Client: What chemical problem does this site on UPF0235 protein KDK74_05485, from Opitutaceae, pose for an antibody Fv?

Target: MNSCLITIKAVPNAARSEIIGWMGDVLKVRLKAPPVDGKANAELCRFLAATLGLPKSAVTLATGGSSREKRVRIEDLTLDEVHRQITRP

Starting Fv: VH: EVQLQESGPGLVKPSETLSLTCTVSGFSLSRYWVSWVRQPPGKGLEWLGVMLSSGKTDYNSVFKSRLTISKDNSKNQVSLKLSSVTAADTAVYYCARTDLSIRAFDYWGQGTLVTVSS VL: DIVLTQSPDSLAVSLGERATINCRASESVSDNGPNTFHWFQQKPGQPPKLLIYRASTRQSGIPDRFSGSGSRTDFTLTISSLQAEDVAVYYCHQHYLSSTTFGGGTKVEIK

The two are predicted to dock like this:
């Protein structure tokens, strides 16, 4: 079973969800959702699944539900594979 | 050699549960995804759901309330159960492997016809 | 869910002529992630066979008369010189988020 945890720094309340870039193994993202009631967390998981071309059950929040720094579990991809698939800005 | 083979009863009575098994060889269910896809006679393809290598599942929302997909890694089997069937569930049922590098169904079983009839 | 609309529903083309099949998605399927749009061929009595993956890449063993193009919402499958063995139903397919869908199919026949 190949899975990884990635560390996300999330910026909520953006006009659209988008990848900002990598800072080492930390992925910075903008999210079009407010930082309340799990809305930003749901949008983060949706956005990453879409970005990686994965079903929604393959991307789940592991830790950091109320934090700007979150850990997300990605099923069936290694960290190196995630880096390769998210290589732009 | 990668192979998938569907098996199960070809005839199911209305209101009962359709049960099928996909037996795989040449690859590991801990490394690949397997989906169930069906095709009513003379109609198009309908995706039913996926079994991820982790054991997690996603289902087509149309079928989610009636559908269970499970797997047994030691037997190389992915199973499908569809409850409360009607004549509309008559179809050829396929299992198909997803190649994770391309995210496409690269190998399919031959399919098995299931007829729902009194 | 993303709806895939294929056109035409059926197509009759003379041997050696070009066949063109279109597929339109109700939402973009290639914005920021890997392209999860694919083409399948299905001959009578057979399971579907992967033909083109990620919109434009031929699967191993597929003749070069098959080509795919397009992005975002509009995709095209082209058979540059139709052969007798190309008589089949062709399906577009996408996997984006939790929306995994097929187009309605296009039946290709010899005129």

Consultant: Small hydrophobic patches lie among charged side chains and exposed backbone, so a binder must cover them while satisfying their polar neighbours. Every structure and outcome here is a prediction, not a measurement. Numbering is sequential along each chain; binder residues carry VH or VL, and unmarked ones are the target's.

Client: What does alanine in place of VH Ser53, in CDR-H2, do?

Consultant: Predicted affinity rises, making this the best design so far. Serine hydrogen-bonds to Asp76; alanine does so through its backbone, joined by that of VH Ser54. The hydroxyl appears dispensable.

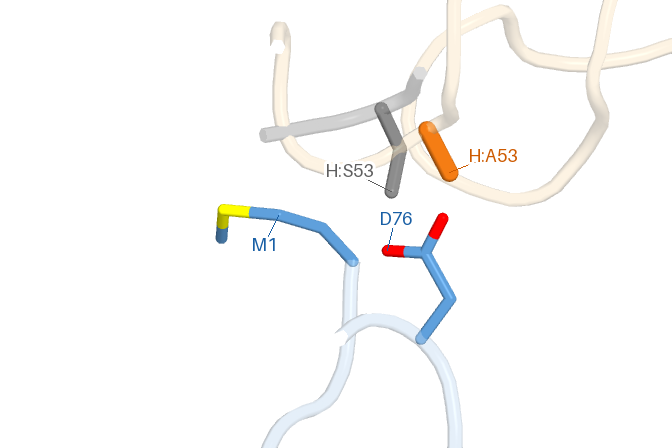
Alanine (orange) in place of VH Ser53 (gray), with target Met1 and Asp76 (blue). The close-ups each come from a single predicted structure, whose polar contacts are dashed; the text goes by what most predictions agree on, which may be fewer bonds.

Client: And glutamate in place of nearby VH Lys56?

Consultant: Predicted affinity falls sharply. Lysine forms a salt bridge with Glu75, whereas the variant has no reliable docked structure, plausibly because two carboxylates repel.

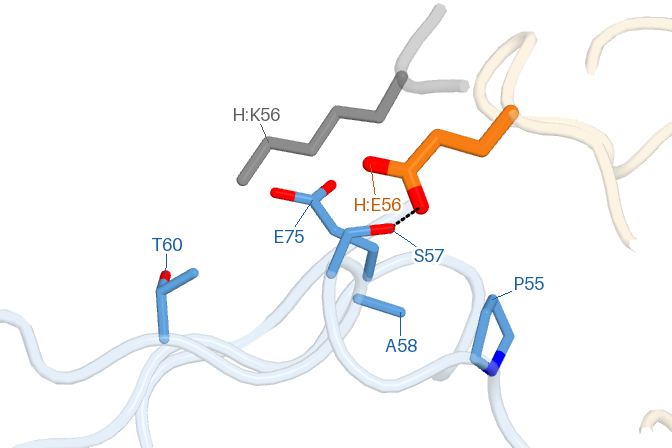
Glutamate in place of VH Lys56, with target Ser57 and Glu75.

Client: What about leucine in place of VH Ala53, serine in place of VH Arg103 and proline in place of VL Ser98?

Consultant: This is expected to be a much weaker binder, with no dependable placement. The original residues all make hydrogen bonds, the CDR-H3 arginine reaching Gln85 and the backbone of Leu52 and Gly53. Blame cannot be apportioned.

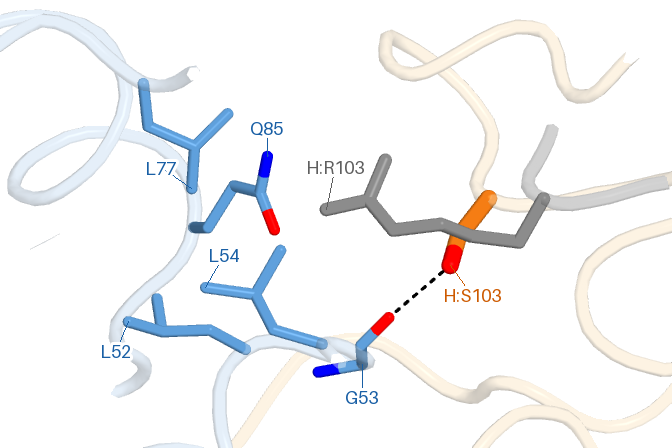
Serine in place of VH Arg103, with target Leu52, Gly53 and Gln85.

Client: Threonine in place of VH Ser54?

Consultant: The predicted effect is strongly negative. The backbone bond to Asp76 survives, but contact with Glu75 goes, as does the bond from VL Ser98 to Lys56. Branching may fit poorly, though the contacts hardly explain so large a drop.

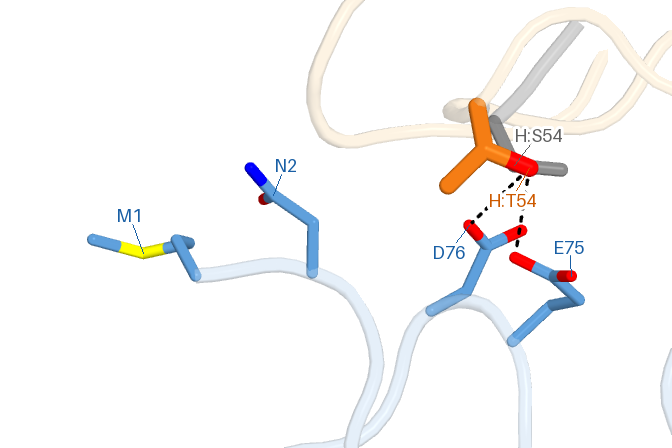
Threonine in place of VH Ser54, with target Glu75 and Asp76.

Client: In CDR-L1, how does isoleucine in place of VL Gly33 fare?

Consultant: Predicted affinity is far lower. Both residues merely graze Ala50 and Thr51, while VH hydrogen bonds to Ser57 disappear and VL Pro34 leaves Leu52. The loop may need glycine's flexibility.

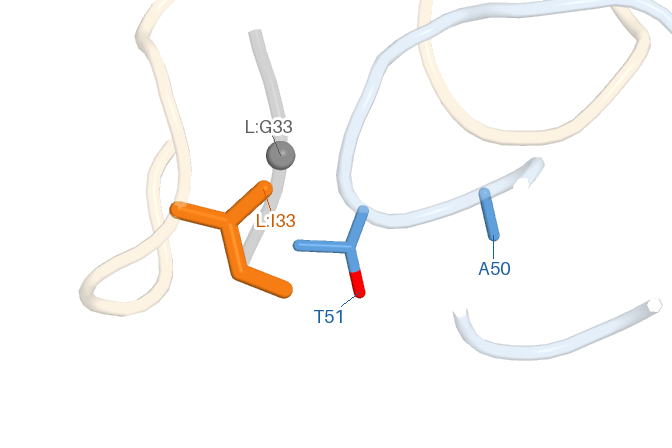
Isoleucine in place of VL Gly33, with target Ala50 and Thr51.

Client: Phenylalanine in place of VH Arg103, with serine in place of VL Asp31?

Consultant: The pair is expected to hurt. Phenylalanine rests against Gly53 and Leu54 but cannot supply arginine's hydrogen bonds, and serine gives up a salt bridge to Arg46. Either loss could matter.

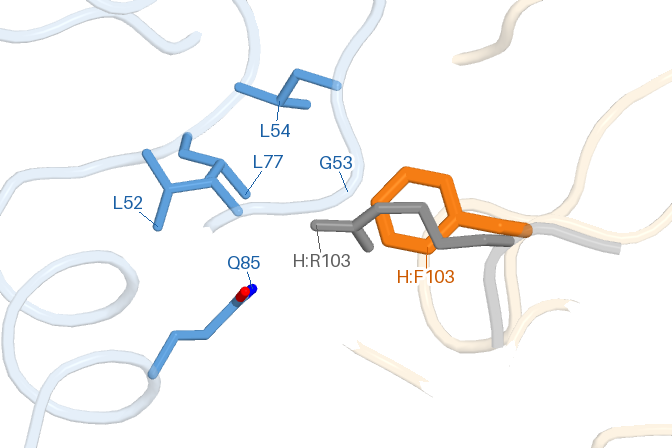
Phenylalanine in place of VH Arg103, with target Gly53, Leu54 and Gln85.

Client: Arginine in place of VH Ala53, histidine in place of VH Ser54 and alanine in place of VH Arg103?

Consultant: Predicted affinity falls. The new arginine pairs with Glu81 and histidine bonds to Asp76, but alanine only brushes Gln85. The binder shifts, pulling VH Trp33 off Pro55, so the new polar contacts may cost established ones.

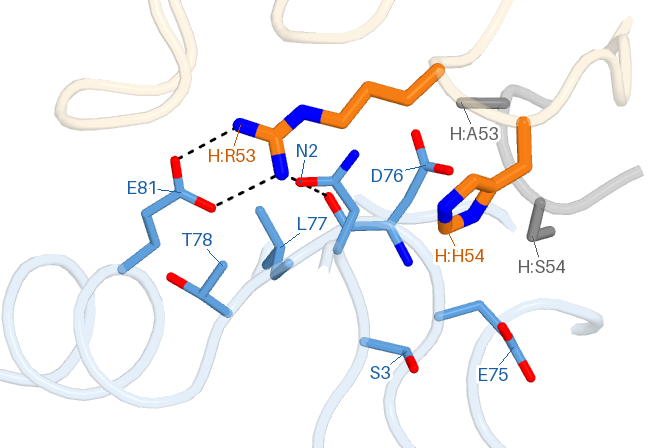
Arginine and histidine in place of VH Ala53 and VH Ser54, with target Asn2, Asp76 and Glu81.

Client: Serine in place of VL Asp31, now with arginine in place of VL His95?

Consultant: Predicted affinity is higher, and both replacements enter the best design so far. Histidine lies against Pro55, whereas arginine meets Gly53, where a helix end may welcome positive charge. VL Asn32 gains contact with Ile19. The Arg46 salt bridge seems expendable, though neither replacement earns individual credit.

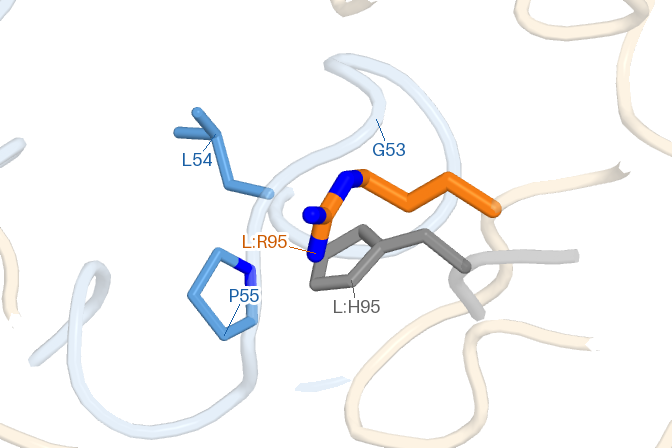
Arginine in place of VL His95, with target Gly53 and Pro55.

Client: Tyrosine in place of VL Ser98, in CDR-L3?

Consultant: A weaker binder is expected. Tyrosine presses against Lys56, which serine only skims, but VL Leu97 loses Ala49 and Lys56. The ring may displace its neighbour.

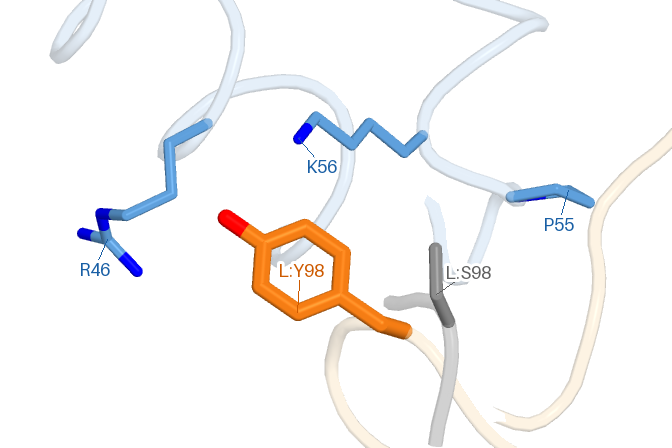
Tyrosine in place of VL Ser98, with target Pro55 and Lys56.

Client: Leucine in place of VH Asp58, aspartate in place of VL Asn32 and aspartate in place of VL Ser98?

Consultant: Predicted affinity is about unchanged, so none is kept. Leucine retains contact with Pro55 but forfeits bonds to the backbone of Lys56 and Ser57. VL Asp32 trades Ile19 and Thr87 for contacts including an Arg46 salt bridge, and VL Asp98 bonds to Lys56's backbone. Gains and losses may cancel.

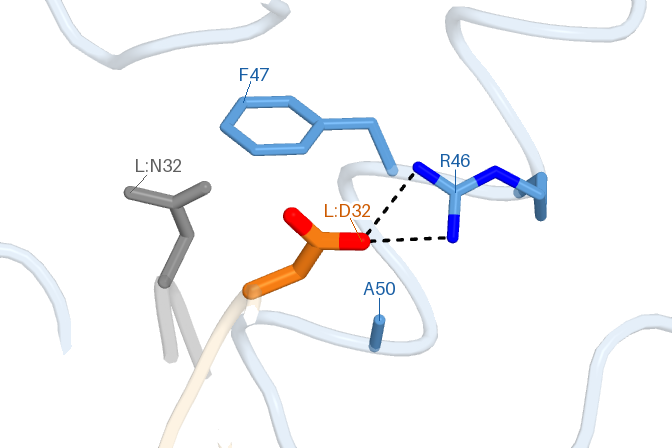
Aspartate in place of VL Asn32, with target Arg46 and Phe47, the old binder laid onto the new pose.

Client: Isoleucine in place of VL Pro34, with tyrosine in place of VL Gln59?

Consultant: The predicted effect is negative. Proline sits against Leu52 and Gln85, which isoleucine scarcely reaches. Neither residue at VL position 59 makes lasting target contact. Looser packing is a possible cause, but it is not isolated.

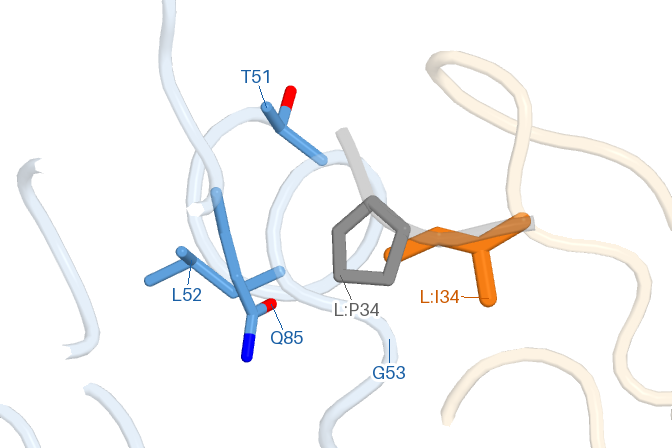
Isoleucine in place of VL Pro34, with target Leu52 and Gln85.

Client: Asparagine in place of VH Ser54 and glycine in place of VH Leu100?

Consultant: Predicted affinity falls steeply, and no trustworthy complex emerges. Both original residues contact Asp76, so the pair may undermine that anchor from two sides.

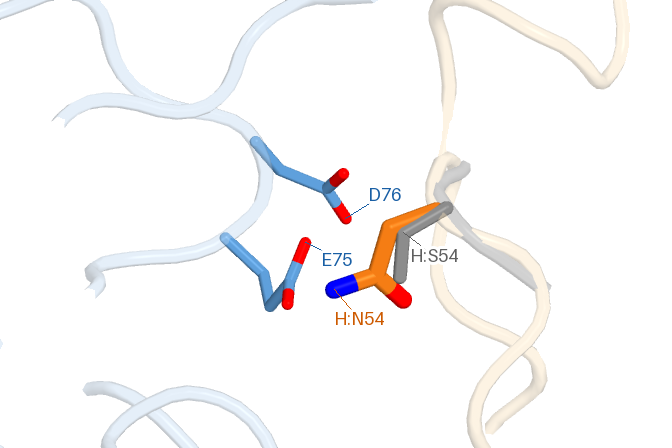
Asparagine in place of VH Ser54, with target Glu75 and Asp76, the variant laid onto the earlier pose.

Client: Aspartate in place of VL Ser98, alone?

Consultant: The predicted effect is roughly neutral, and it is not kept. Aspartate adds packing and a hydrogen bond to Lys56's backbone, perhaps only repaying the cost of shedding water.

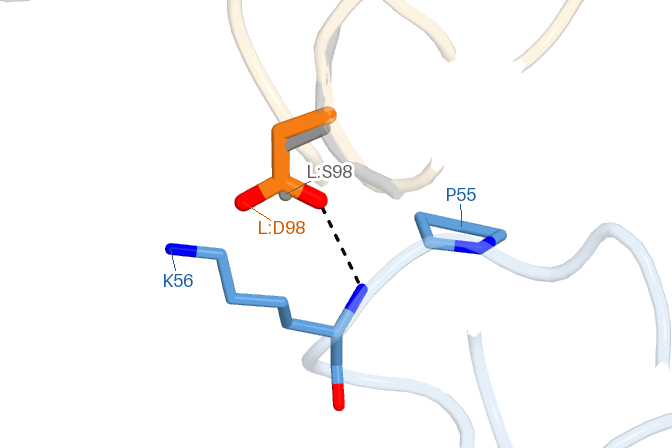
Aspartate in place of VL Ser98, with target Pro55 and Lys56.

Client: Leucine in place of VH Asp58, isoleucine in place of VL Pro34 and aspartate in place of VL Ser98?

Consultant: Together they are expected to help, giving the best design so far. Leucine and aspartate both lie against Pro55, while isoleucine touches the target more lightly than proline. VH Leu100 gains Leu77 and Gln85, and VH Arg103 bonds to Thr51's backbone, although VH Ala53 releases Asp76. Each replacement has appeared without benefit, so the combination may let CDR-H3 settle better.

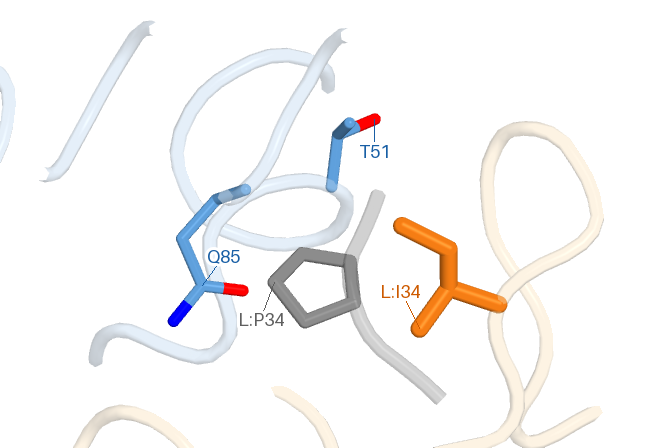
Isoleucine in place of VL Pro34, with target Thr51 and Gln85, the old binder laid onto the new pose.

Client: Alanine in place of VH Ser54, phenylalanine in place of VH Leu58 and glutamine in place of VL Ser31?

Consultant: Predicted affinity is lower. Alanine keeps the Asp76 bond and phenylalanine keeps Pro55, while glutamine swaps a hydrogen bond to Thr51 for one to Arg46. VH Lys56 loses its salt bridge and VL Asn32 leaves Ile19, which may explain the decline.

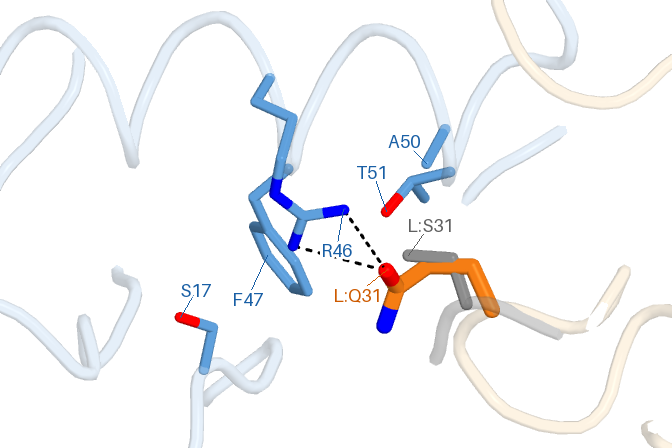
Glutamine in place of VL Ser31, with target Arg46 and Thr51.

Client: Which design is best overall, and what does this target want?

Consultant: The one carrying VH Ala53 and Leu58 with VL Ser31, Ile34, Arg95 and Asp98. Its modelled interface is confident, and its predicted affinity is far higher than at the start.

Final Fv: VH: EVQLQESGPGLVKPSETLSLTCTVSGFSLSRYWVSWVRQPPGKGLEWLGVMLASGKTLYNSVFKSRLTISKDNSKNQVSLKLSSVTAADTAVYYCARTDLSIRAFDYWGQGTLVTVSS VL: DIVLTQSPDSLAVSLGERATINCRASESVSSNGINTFHWFQQKPGQPPKLLIYRASTRQSGIPDRFSGSGSRTDFTLTISSLQAEDVAVYYCHQRYLDSTTFGGGTKVEIK

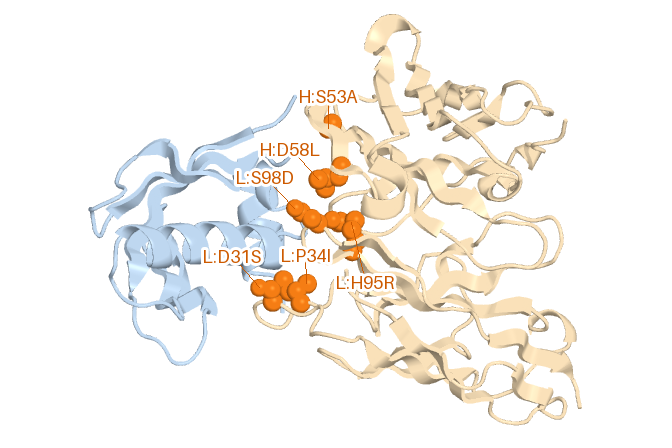
The whole final complex, target pale blue and binder pale orange, with changed side chains as orange spheres.

Consultant: The predictions favor hydrophobic cover: VH Trp33 and VH Leu58 on Pro55, VH Leu100 on Leu77, and VL Tyr96 and VL Leu97 on Ala50. Around it they favor positive VH Lys56 facing Glu75, small VH Ser54 beside Asp76, and hydrogen-bond donors at VL Asn32, VL Arg95 and VH Arg103 for exposed target backbone. They argue against an acid at VH position 56, branching at VH position 54, bulk at VL positions 33 and 98 and, less conclusively, removing VH Arg103.